# Designing a minibinder against a phage tail tube assembly chaperone

The target is a phage tail tube assembly chaperone.

Target sequence: MEKIKVDASLFGIKQPIAVKPTVRVTYKLNQLMKQALEASLVTDDTPIDDNDAQGKFVEAIDQETEFINGAIKFIAQLLHIDEDRIWDNATEEEIGAYLSYLRSRMSGISEKEAQEALKATDESPKSVAEKSAKESGNSNKK

Starting binder sequence: MSEPERELKEFVEPLREVLGEEVADEAERLVDAGAPPEEIERELMKLVPPRRRLYFMPYILELAKKVDEVEEEQ

The two are predicted to dock like this:
Amino acid sequence: MEKIKVDASLFGIKQPIAVKPTVRVTYKLNQLMKQALEASLVTDDTPIDDNDAQGKFVEAIDQETEFINGAIKFIAQLLHIDEDRIWDNATEEEIGAYLSYLRSRMSGISEKEAQEALKATDESPKSVAEKSAKESGNSNKK
Amino acid sequence: MSEPERELKEFVEPLREVLGEEVADEAERLVDAGAPPEEIERELMKLVPPRRRLYFMPYILELAKKVDEVEEEQ
């Protein structure tokens, strides 16, 4: 099985890292993507007039926290980097985007196509504002 | 049903759990209609709410890539 190179610049690593696109990696990525979606659905589907709404909101936060911990551990193990590089250099949104990027690459999607597709998912009004800030050339450590 | 078409539908079925019924049904409709990979990618992304597109994107790309591969074999 031929290794593929994945971008790791989000974590302060300039050189692409070679990884094996094994079924185990894809299976774990599918699990993590599903966890992220499920956590978002719990929050969206909780009725406002539910007497236990606060408890369900706390449950959704717990599910999201579990997702982030699992994602960071997985990425660190896959890339053979310290978990602190991820904790200290990436937002939760960036971690989700990175998992999406990894899942695409593991399926044989090219680096260019995966990056272009990520940009296409970022068409919200908030994302447009972030693009404008990036074009200003200001240093952004996030 | 042709072998390539059956292969594509069998590819979509496991993704149904992740994509949800609405997106998976549309994927099957586009495959049945013989839509090109670029159209499949575009139409499925439109169907997905913007804030969930990030998580659907790799599976939509993988489907489009699979369709392209099947078309090249024919």

All structures and outcomes described here are computed, and none has been confirmed by experiment.

## 1. R52A

What happens when the binder's Arg52, in helix 4, shrinks to alanine?

Prediction: Affinity is expected to stay about the same. Arg52 lies against target Leu37 and Leu41 and forms a salt bridge with target Asp44, whereas alanine only grazes Leu37. The long side chain apparently adds little overall. The starting design remains the parent sequence, on which the next variant is built.

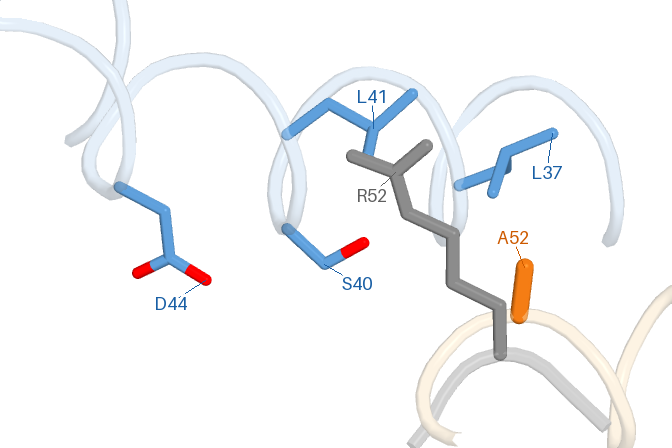
R52A is shown with the old side chain in gray, the new one in orange, and target Leu37, Ser40, Leu41 and Asp44 in blue. In every panel, a dashed line is a polar contact in that particular model; some don't hold up in repeat predictions, and the text doesn't count them.

## 2. R51Y+R53Y+P58N

How does helix 4 respond to tyrosines at 51 and 53 and asparagine at 58?

Prediction: The combination is computed to be unfavorable. In the parent sequence, Arg51 pairs with target Asp44, Arg53 rests on target Thr121, and Pro58 nestles among target Met33, Ser100, Arg103 and Ser104. The variant cannot be placed reliably, so its contacts cannot show which replacement is responsible.

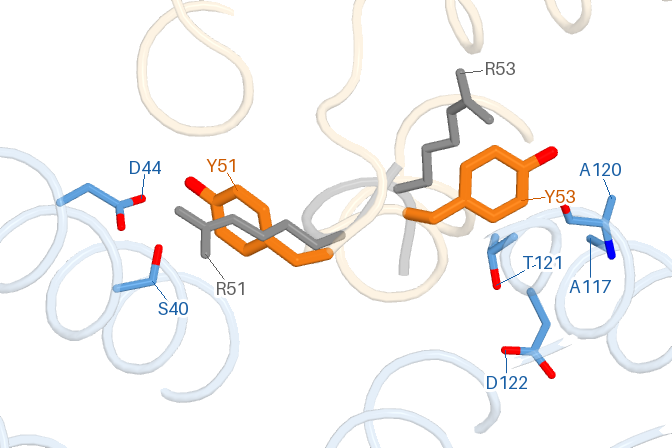
R51Y+R53Y, laid onto the parent's pose, appears with target residues including Ser40, Asp44 and Thr121.

## 3. M57Q

What does glutamine do in place of Met57 in the binder's helix 4?

Prediction: The calculation shows no clear preference. Methionine touches target Ser100, Ala117, Leu118 and Thr121. Glutamine keeps only Ala117 but hydrogen-bonds to its backbone, which may offset the lost packing. Met57 stays.

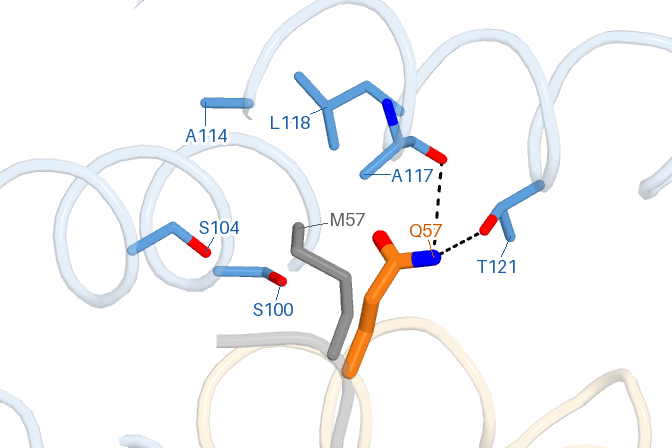
M57Q is shown with target residues including Ser100, Ala117, Leu118 and Thr121.

## 4. R53Y

What is the effect of tyrosine at binder position 53 on its own?

Prediction: R53Y is predicted to destabilize the complex. Arginine leans on target Thr121, while the tyrosine variant has no dependable pose. A rigid ring may fit less easily here than a flexible, charged chain, which could account for some of the loss in variant 2.

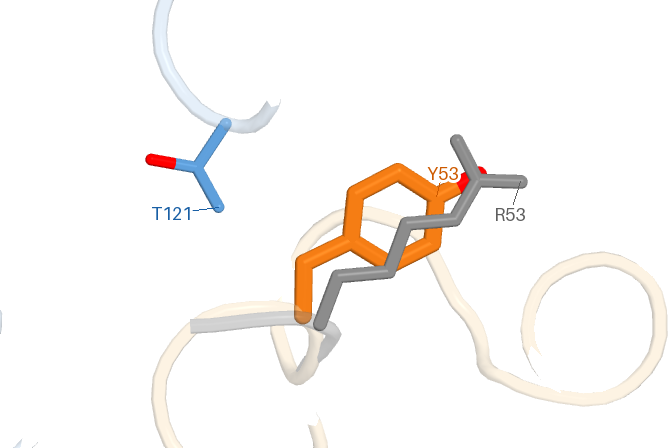
R53Y is shown beside target Thr121.

## 5. P14Y+R52A+D68R

What if R52A is joined by tyrosine at 14 in helix 1 and arginine at 68 in helix 4?

Prediction: Together they are expected to enhance affinity greatly. Neither Pro14 nor Asp68 has a steady partner on the target. Now Tyr14 hydrogen-bonds to target Asn30, and Arg68 forms a salt bridge with target Glu113. Ala52 stays against target Leu37 but gives up Leu41 and Asp44.

Elsewhere, binder Arg51 gains a hydrogen bond to the backbone of target Ser40, and binder Glu62 gains one to target Ser107, while binder Arg53 leaves target Thr121. Since R52A alone is neutral, the new polar contacts at 14 and 68 are plausible sources of the gain, though neither is isolated. All three replacements enter the parent sequence.

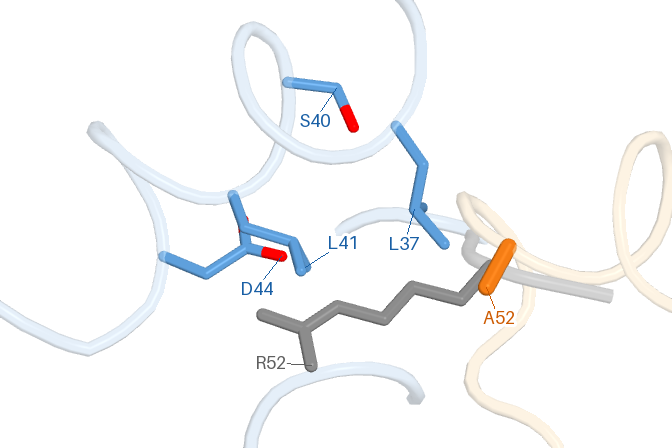
The R52A replacement is shown with target Leu37, Ser40, Leu41 and Asp44.

## 6. L61F

How does phenylalanine compare with leucine at position 61 in the binder's helix 4?

Prediction: The calculation strongly disfavors it. Leu61 makes nonpolar contact with target Ile109 and Ala117, and no trustworthy arrangement emerges with phenylalanine. Both side chains are hydrophobic, so the difficulty probably lies in the ring's size or shape.

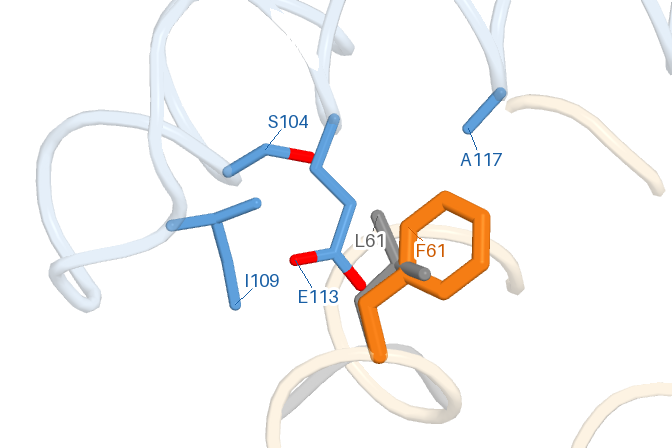
L61F is laid onto the parent's pose beside target Ser104, Ile109, Glu113 and Ala117.

## 7. E26Y

What follows from turning the binder's Glu26, in helix 2, into tyrosine?

Prediction: The replacement is expected to reduce affinity. Neither residue contacts the target consistently. Binder Arg51 loses its hydrogen bond to target Ser40 and binder Ala52 leaves target Leu37, while binder Arg53 regains target Thr121. The effect seems indirect, and the contacts do not reveal how it arises.

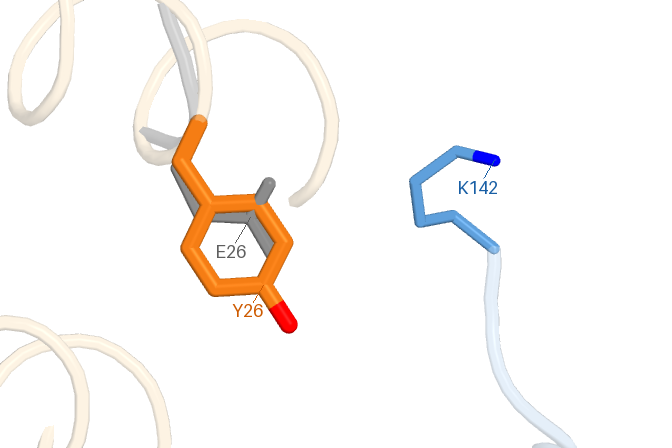
E26Y is shown with target Lys142, with the old binder laid onto the new pose.

## 8. P50D

What does aspartate do in place of Pro50, at the start of the binder's helix 4?

Prediction: P50D is predicted to stabilize the complex. Proline has no regular partner, whereas aspartate meets target Pro125. Binder Leu19 and Pro49 also settle against target Leu37 and Leu41, respectively. In exchange, binder Ala52 loses Leu37, and binder Tyr59 and Glu62 lose their hydrogen bonds to target Asn30 and Ser107.

Aspartate often suits the beginning of a helix, and a local adjustment may bring the neighboring nonpolar surfaces together. P50D is carried forward.

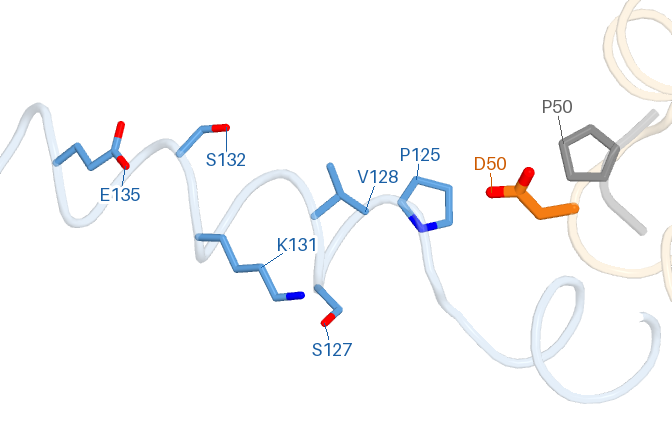
P50D is shown with target residues including Pro125, Ser127, Val128 and Lys131.

## 9. L61R

How does the binder fare with arginine at position 61?

Prediction: A large reduction in affinity is expected. Leucine's contact with target Ile109 and Ala117 gives way to an uncertain pose. Burying a charge against these nonpolar residues would probably be costly, and together with L61F this suggests a need for a compact hydrophobic side chain.

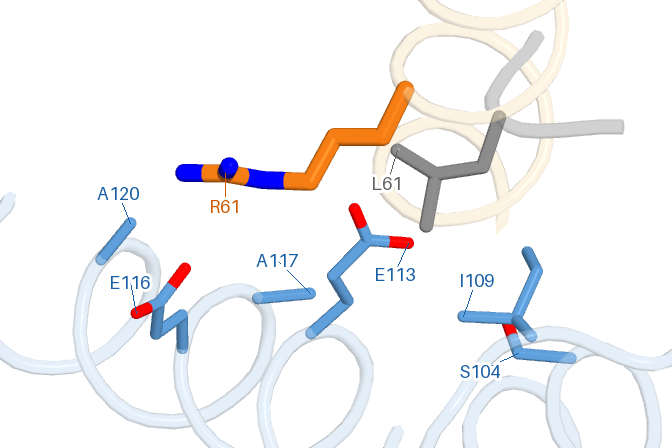
L61R appears among target residues including Ile109, Glu113, Glu116 and Ala117.

## 10. F56A

What happens when the binder's Phe56, in helix 4, is trimmed to alanine?

Prediction: This change is computed to be favorable. Phenylalanine lies across target Leu37 and Leu41, while alanine hardly reaches Leu37. However, binder Ala52 now meets Leu41. Removing the ring may let the helix sit more comfortably, so a side chain that touches the target is not necessarily helping. F56A joins the parent sequence.

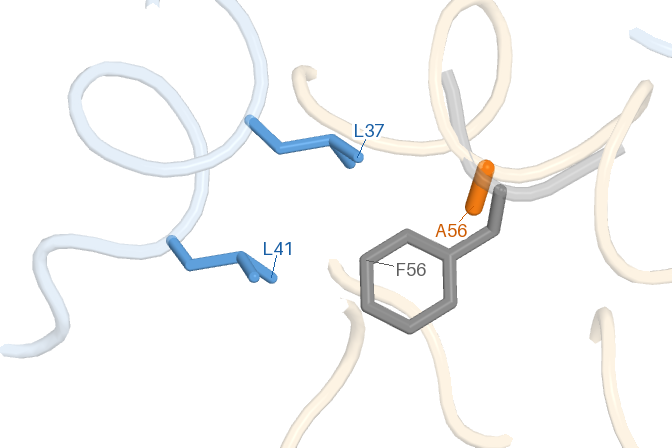
F56A is shown next to target Leu37 and Leu41.

## 11. P58E

What is the effect of glutamate at position 58 in the binder's helix 4?

Prediction: P58E is predicted to destabilize the complex severely. Proline fits among target Met33, Ser100, Arg103 and Ser104. Glutamate might in principle pair with that arginine, but no reliable pose supports the idea. The site may lack room for a longer, charged side chain.

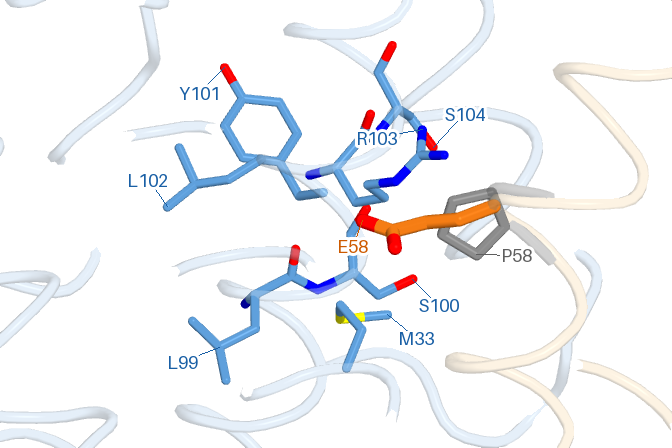
P58E is laid onto the parent's pose among target residues including Met33, Ser100, Arg103 and Ser104.

## 12. E17L

What changes when leucine replaces Glu17 in the binder's helix 1?

Prediction: The computed stability of the complex is essentially unchanged. Glutamate forms a salt bridge with target Lys34, and leucine finds no lasting contact. The ion pair may be worth little because water competes for both charges. The parent sequence keeps Glu17.

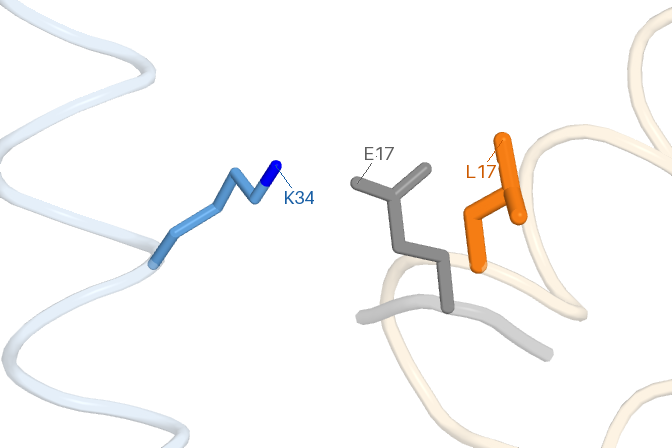
E17L is shown with target Lys34.

## 13. Y14V+R51W+L54K

How does valine at 14 in helix 1 combine with tryptophan at 51 and lysine at 54 in helix 4?

Prediction: This variant is disfavored by the calculation. Tyr14 by now only brushes target Asn30, and valine makes similarly faint contact. Arg51 engages target Ser40, while tryptophan spreads over target Leu37, Ser40 and Leu41 and hydrogen-bonds to Asp44. Lys54 keeps leucine's contacts with target Gly96 and Ala97 and its backbone hydrogen bond to Ser100, but loses the packing against that serine.

Binder Leu19, Pro49 and Ala52 lose contacts with the patch that tryptophan now covers, so the ring may displace its neighbors. Still, no single replacement can be blamed.

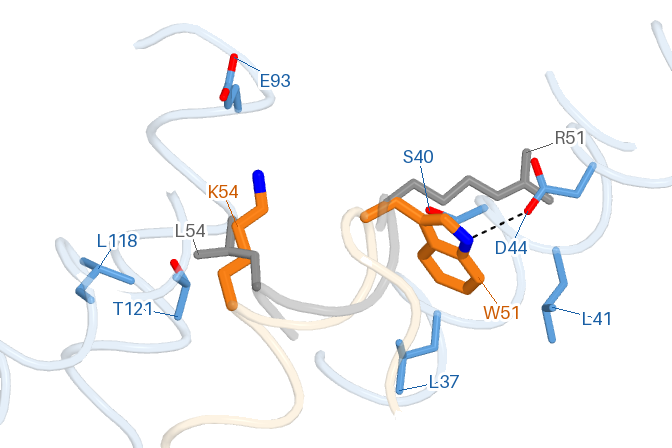
R51W+L54K is shown with target residues including Leu37, Ser40, Leu41, Asp44 and Glu93.

## 14. P58F

What does phenylalanine do at binder position 58?

Prediction: It is computed to be highly unfavorable. Proline's seat between target Met33 and the helix bearing Ser100, Arg103 and Ser104 has no well-defined counterpart in this variant. Since a hydrophobic ring and a charged glutamate both fare poorly, shape probably matters more here than polarity.

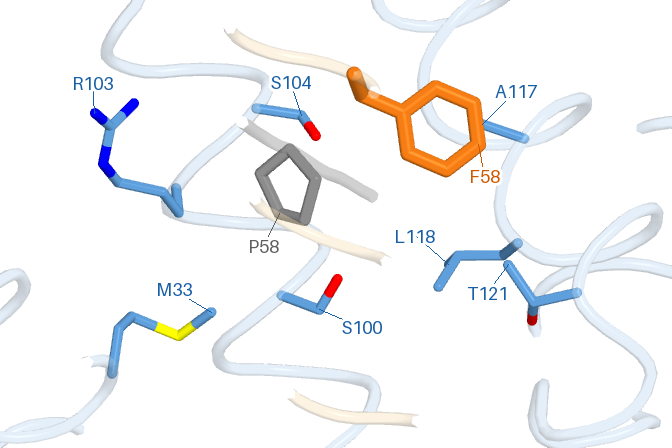
P58F is overlaid on the parent's pose with target residues including Met33, Ser100, Arg103 and Ser104.

## 15. L54H

How does histidine compare with Leu54 in the binder's helix 4?

Prediction: L54H is expected to reduce affinity sharply. The backbone hydrogen bond to target Ser100 survives, but the side chain abandons target Gly96, Ala97 and Ser100. Histidine instead rests on target Thr121 and hydrogen-bonds to it and to Asp122. These polar contacts apparently cannot make up for leucine's close fit against the target helix.

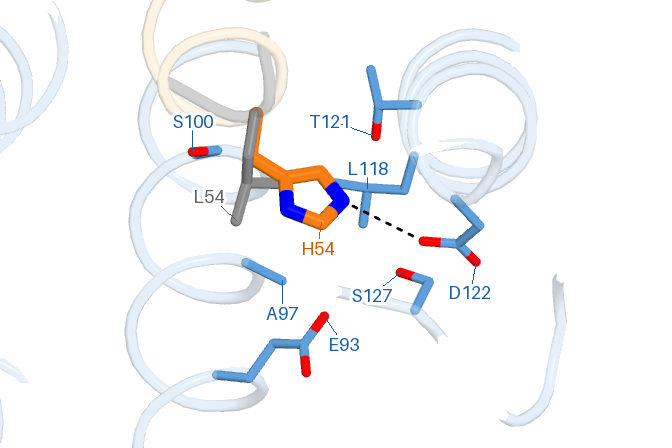
L54H is shown with target residues including Ala97, Ser100, Thr121 and Asp122.

## 16. A33E+E41R+L54K

What comes of glutamate at 33 in helix 2, arginine at 41 in helix 3 and lysine at 54?

Prediction: The calculation neither favors nor disfavors the set. Position 33 has no steady target contact either way. Arg41 turns a like-charge encounter with target Glu113 into a salt bridge. Lys54 pairs with target Glu93 and, unlike histidine, stays on Gly96 and Ala97, though only the backbone hydrogen bond to Ser100 remains of that contact. Gains and losses may cancel, and none of these replacements is kept.

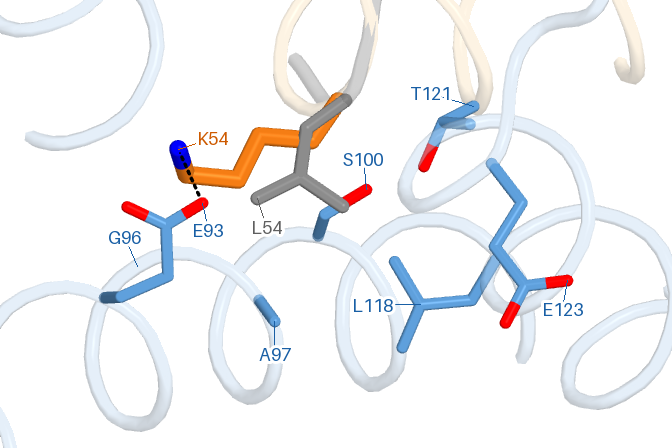
L54K is shown with target residues including Glu93, Gly96, Ala97 and Ser100.

## 17. Y59F

What happens when the binder's Tyr59, in helix 4, loses its hydroxyl group?

Prediction: Little change in affinity is expected. Phenylalanine gives up the hydrogen bond to target Asn30, which is present again in the current parent sequence, but preserves the ring's contacts with target Met33, Leu37 and Arg103. The hydroxyl therefore seems dispensable. Tyr59 is retained.

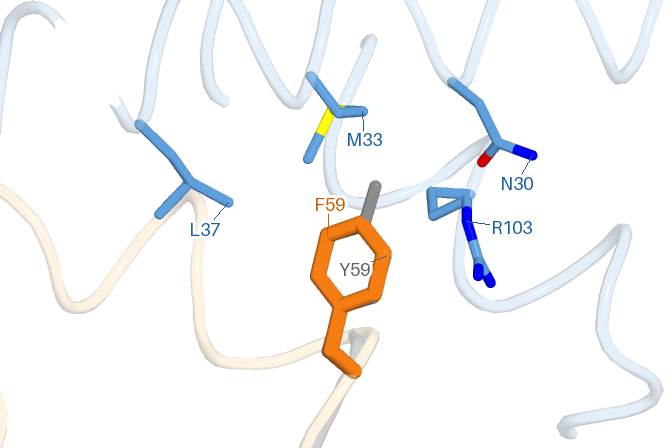
Y59F is shown with target Asn30, Met33, Leu37 and Arg103.

## 18. P58N

How does asparagine behave at binder position 58 as a lone replacement?

Prediction: The complex is predicted to be strongly destabilized. Proline's contacts with target Met33, Ser100, Arg103 and Ser104 again give way to an unresolved pose. Asparagine is fairly small, so bulk alone is an unlikely explanation. Proline's compact ring, or its influence on the helix backbone, may be what all three alternatives lack.

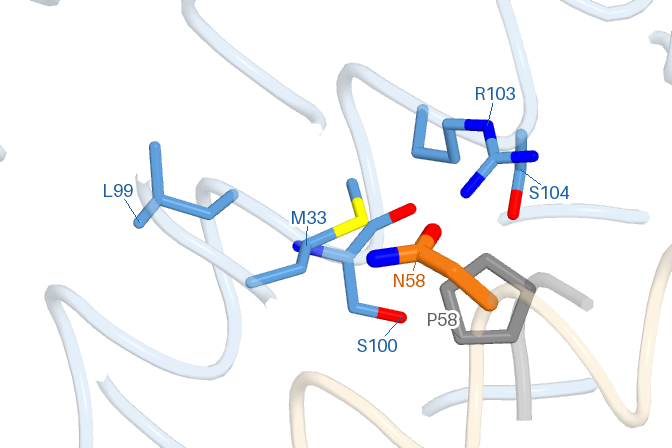
P58N is shown with target Met33, Leu99, Ser100, Arg103 and Ser104.

## The resulting design

The best-ranked design is variant 10, which carries P14Y+P50D+R52A+F56A+D68R. Its interface is modelled with confidence, and it is computed to be far more favorable than the start.

Final binder sequence: MSEPERELKEFVEYLREVLGEEVADEAERLVDAGAPPEEIERELMKLVPDRARLYAMPYILELAKKVREVEEEQ

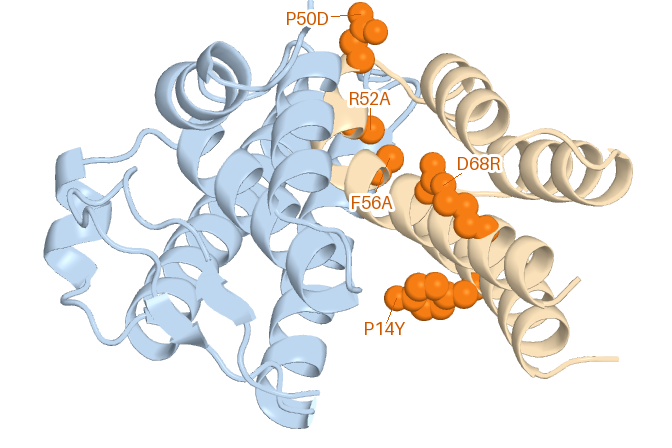
The whole final complex is shown with the target in pale blue, the binder in pale orange, and side chains that differ from the start as orange spheres.

## What this target wants from a binder

The predictions favor an interface carried by the binder's helix 4, with compact nonpolar side chains at its center. Pro58 fits among target Met33, Ser100, Arg103 and Ser104, and Leu61 meets target Ile109 and Ala117. Leu54 lies along target Gly96, Ala97 and Ser100. Lysine preserves part of that contact and is tolerated in one of its two combinations. Nearby, binder Tyr55 and Tyr59 cover target Met33 and Leu37. Position 55 is untested, while phenylalanine serves about equally well at 59.

Around this center, the calculations favor aspartate at binder position 50 and a small side chain at 56. They also favor Tyr14, Ala52 and Arg68 as a group, with Arg68 offering a positive charge to target Glu113. Salt bridges are not automatically valuable, however, since those from binder positions 17 and 52 can go at little predicted cost.

The predictions argue most strongly against replacing Pro58, putting an aromatic ring or a positive charge at 61, or drawing position 54 off its target helix with histidine. Tyrosine at 26 or 53 is also disfavored, for less clear reasons. Overall, they favor preserving the close fit at the center and making adjustments around its edges.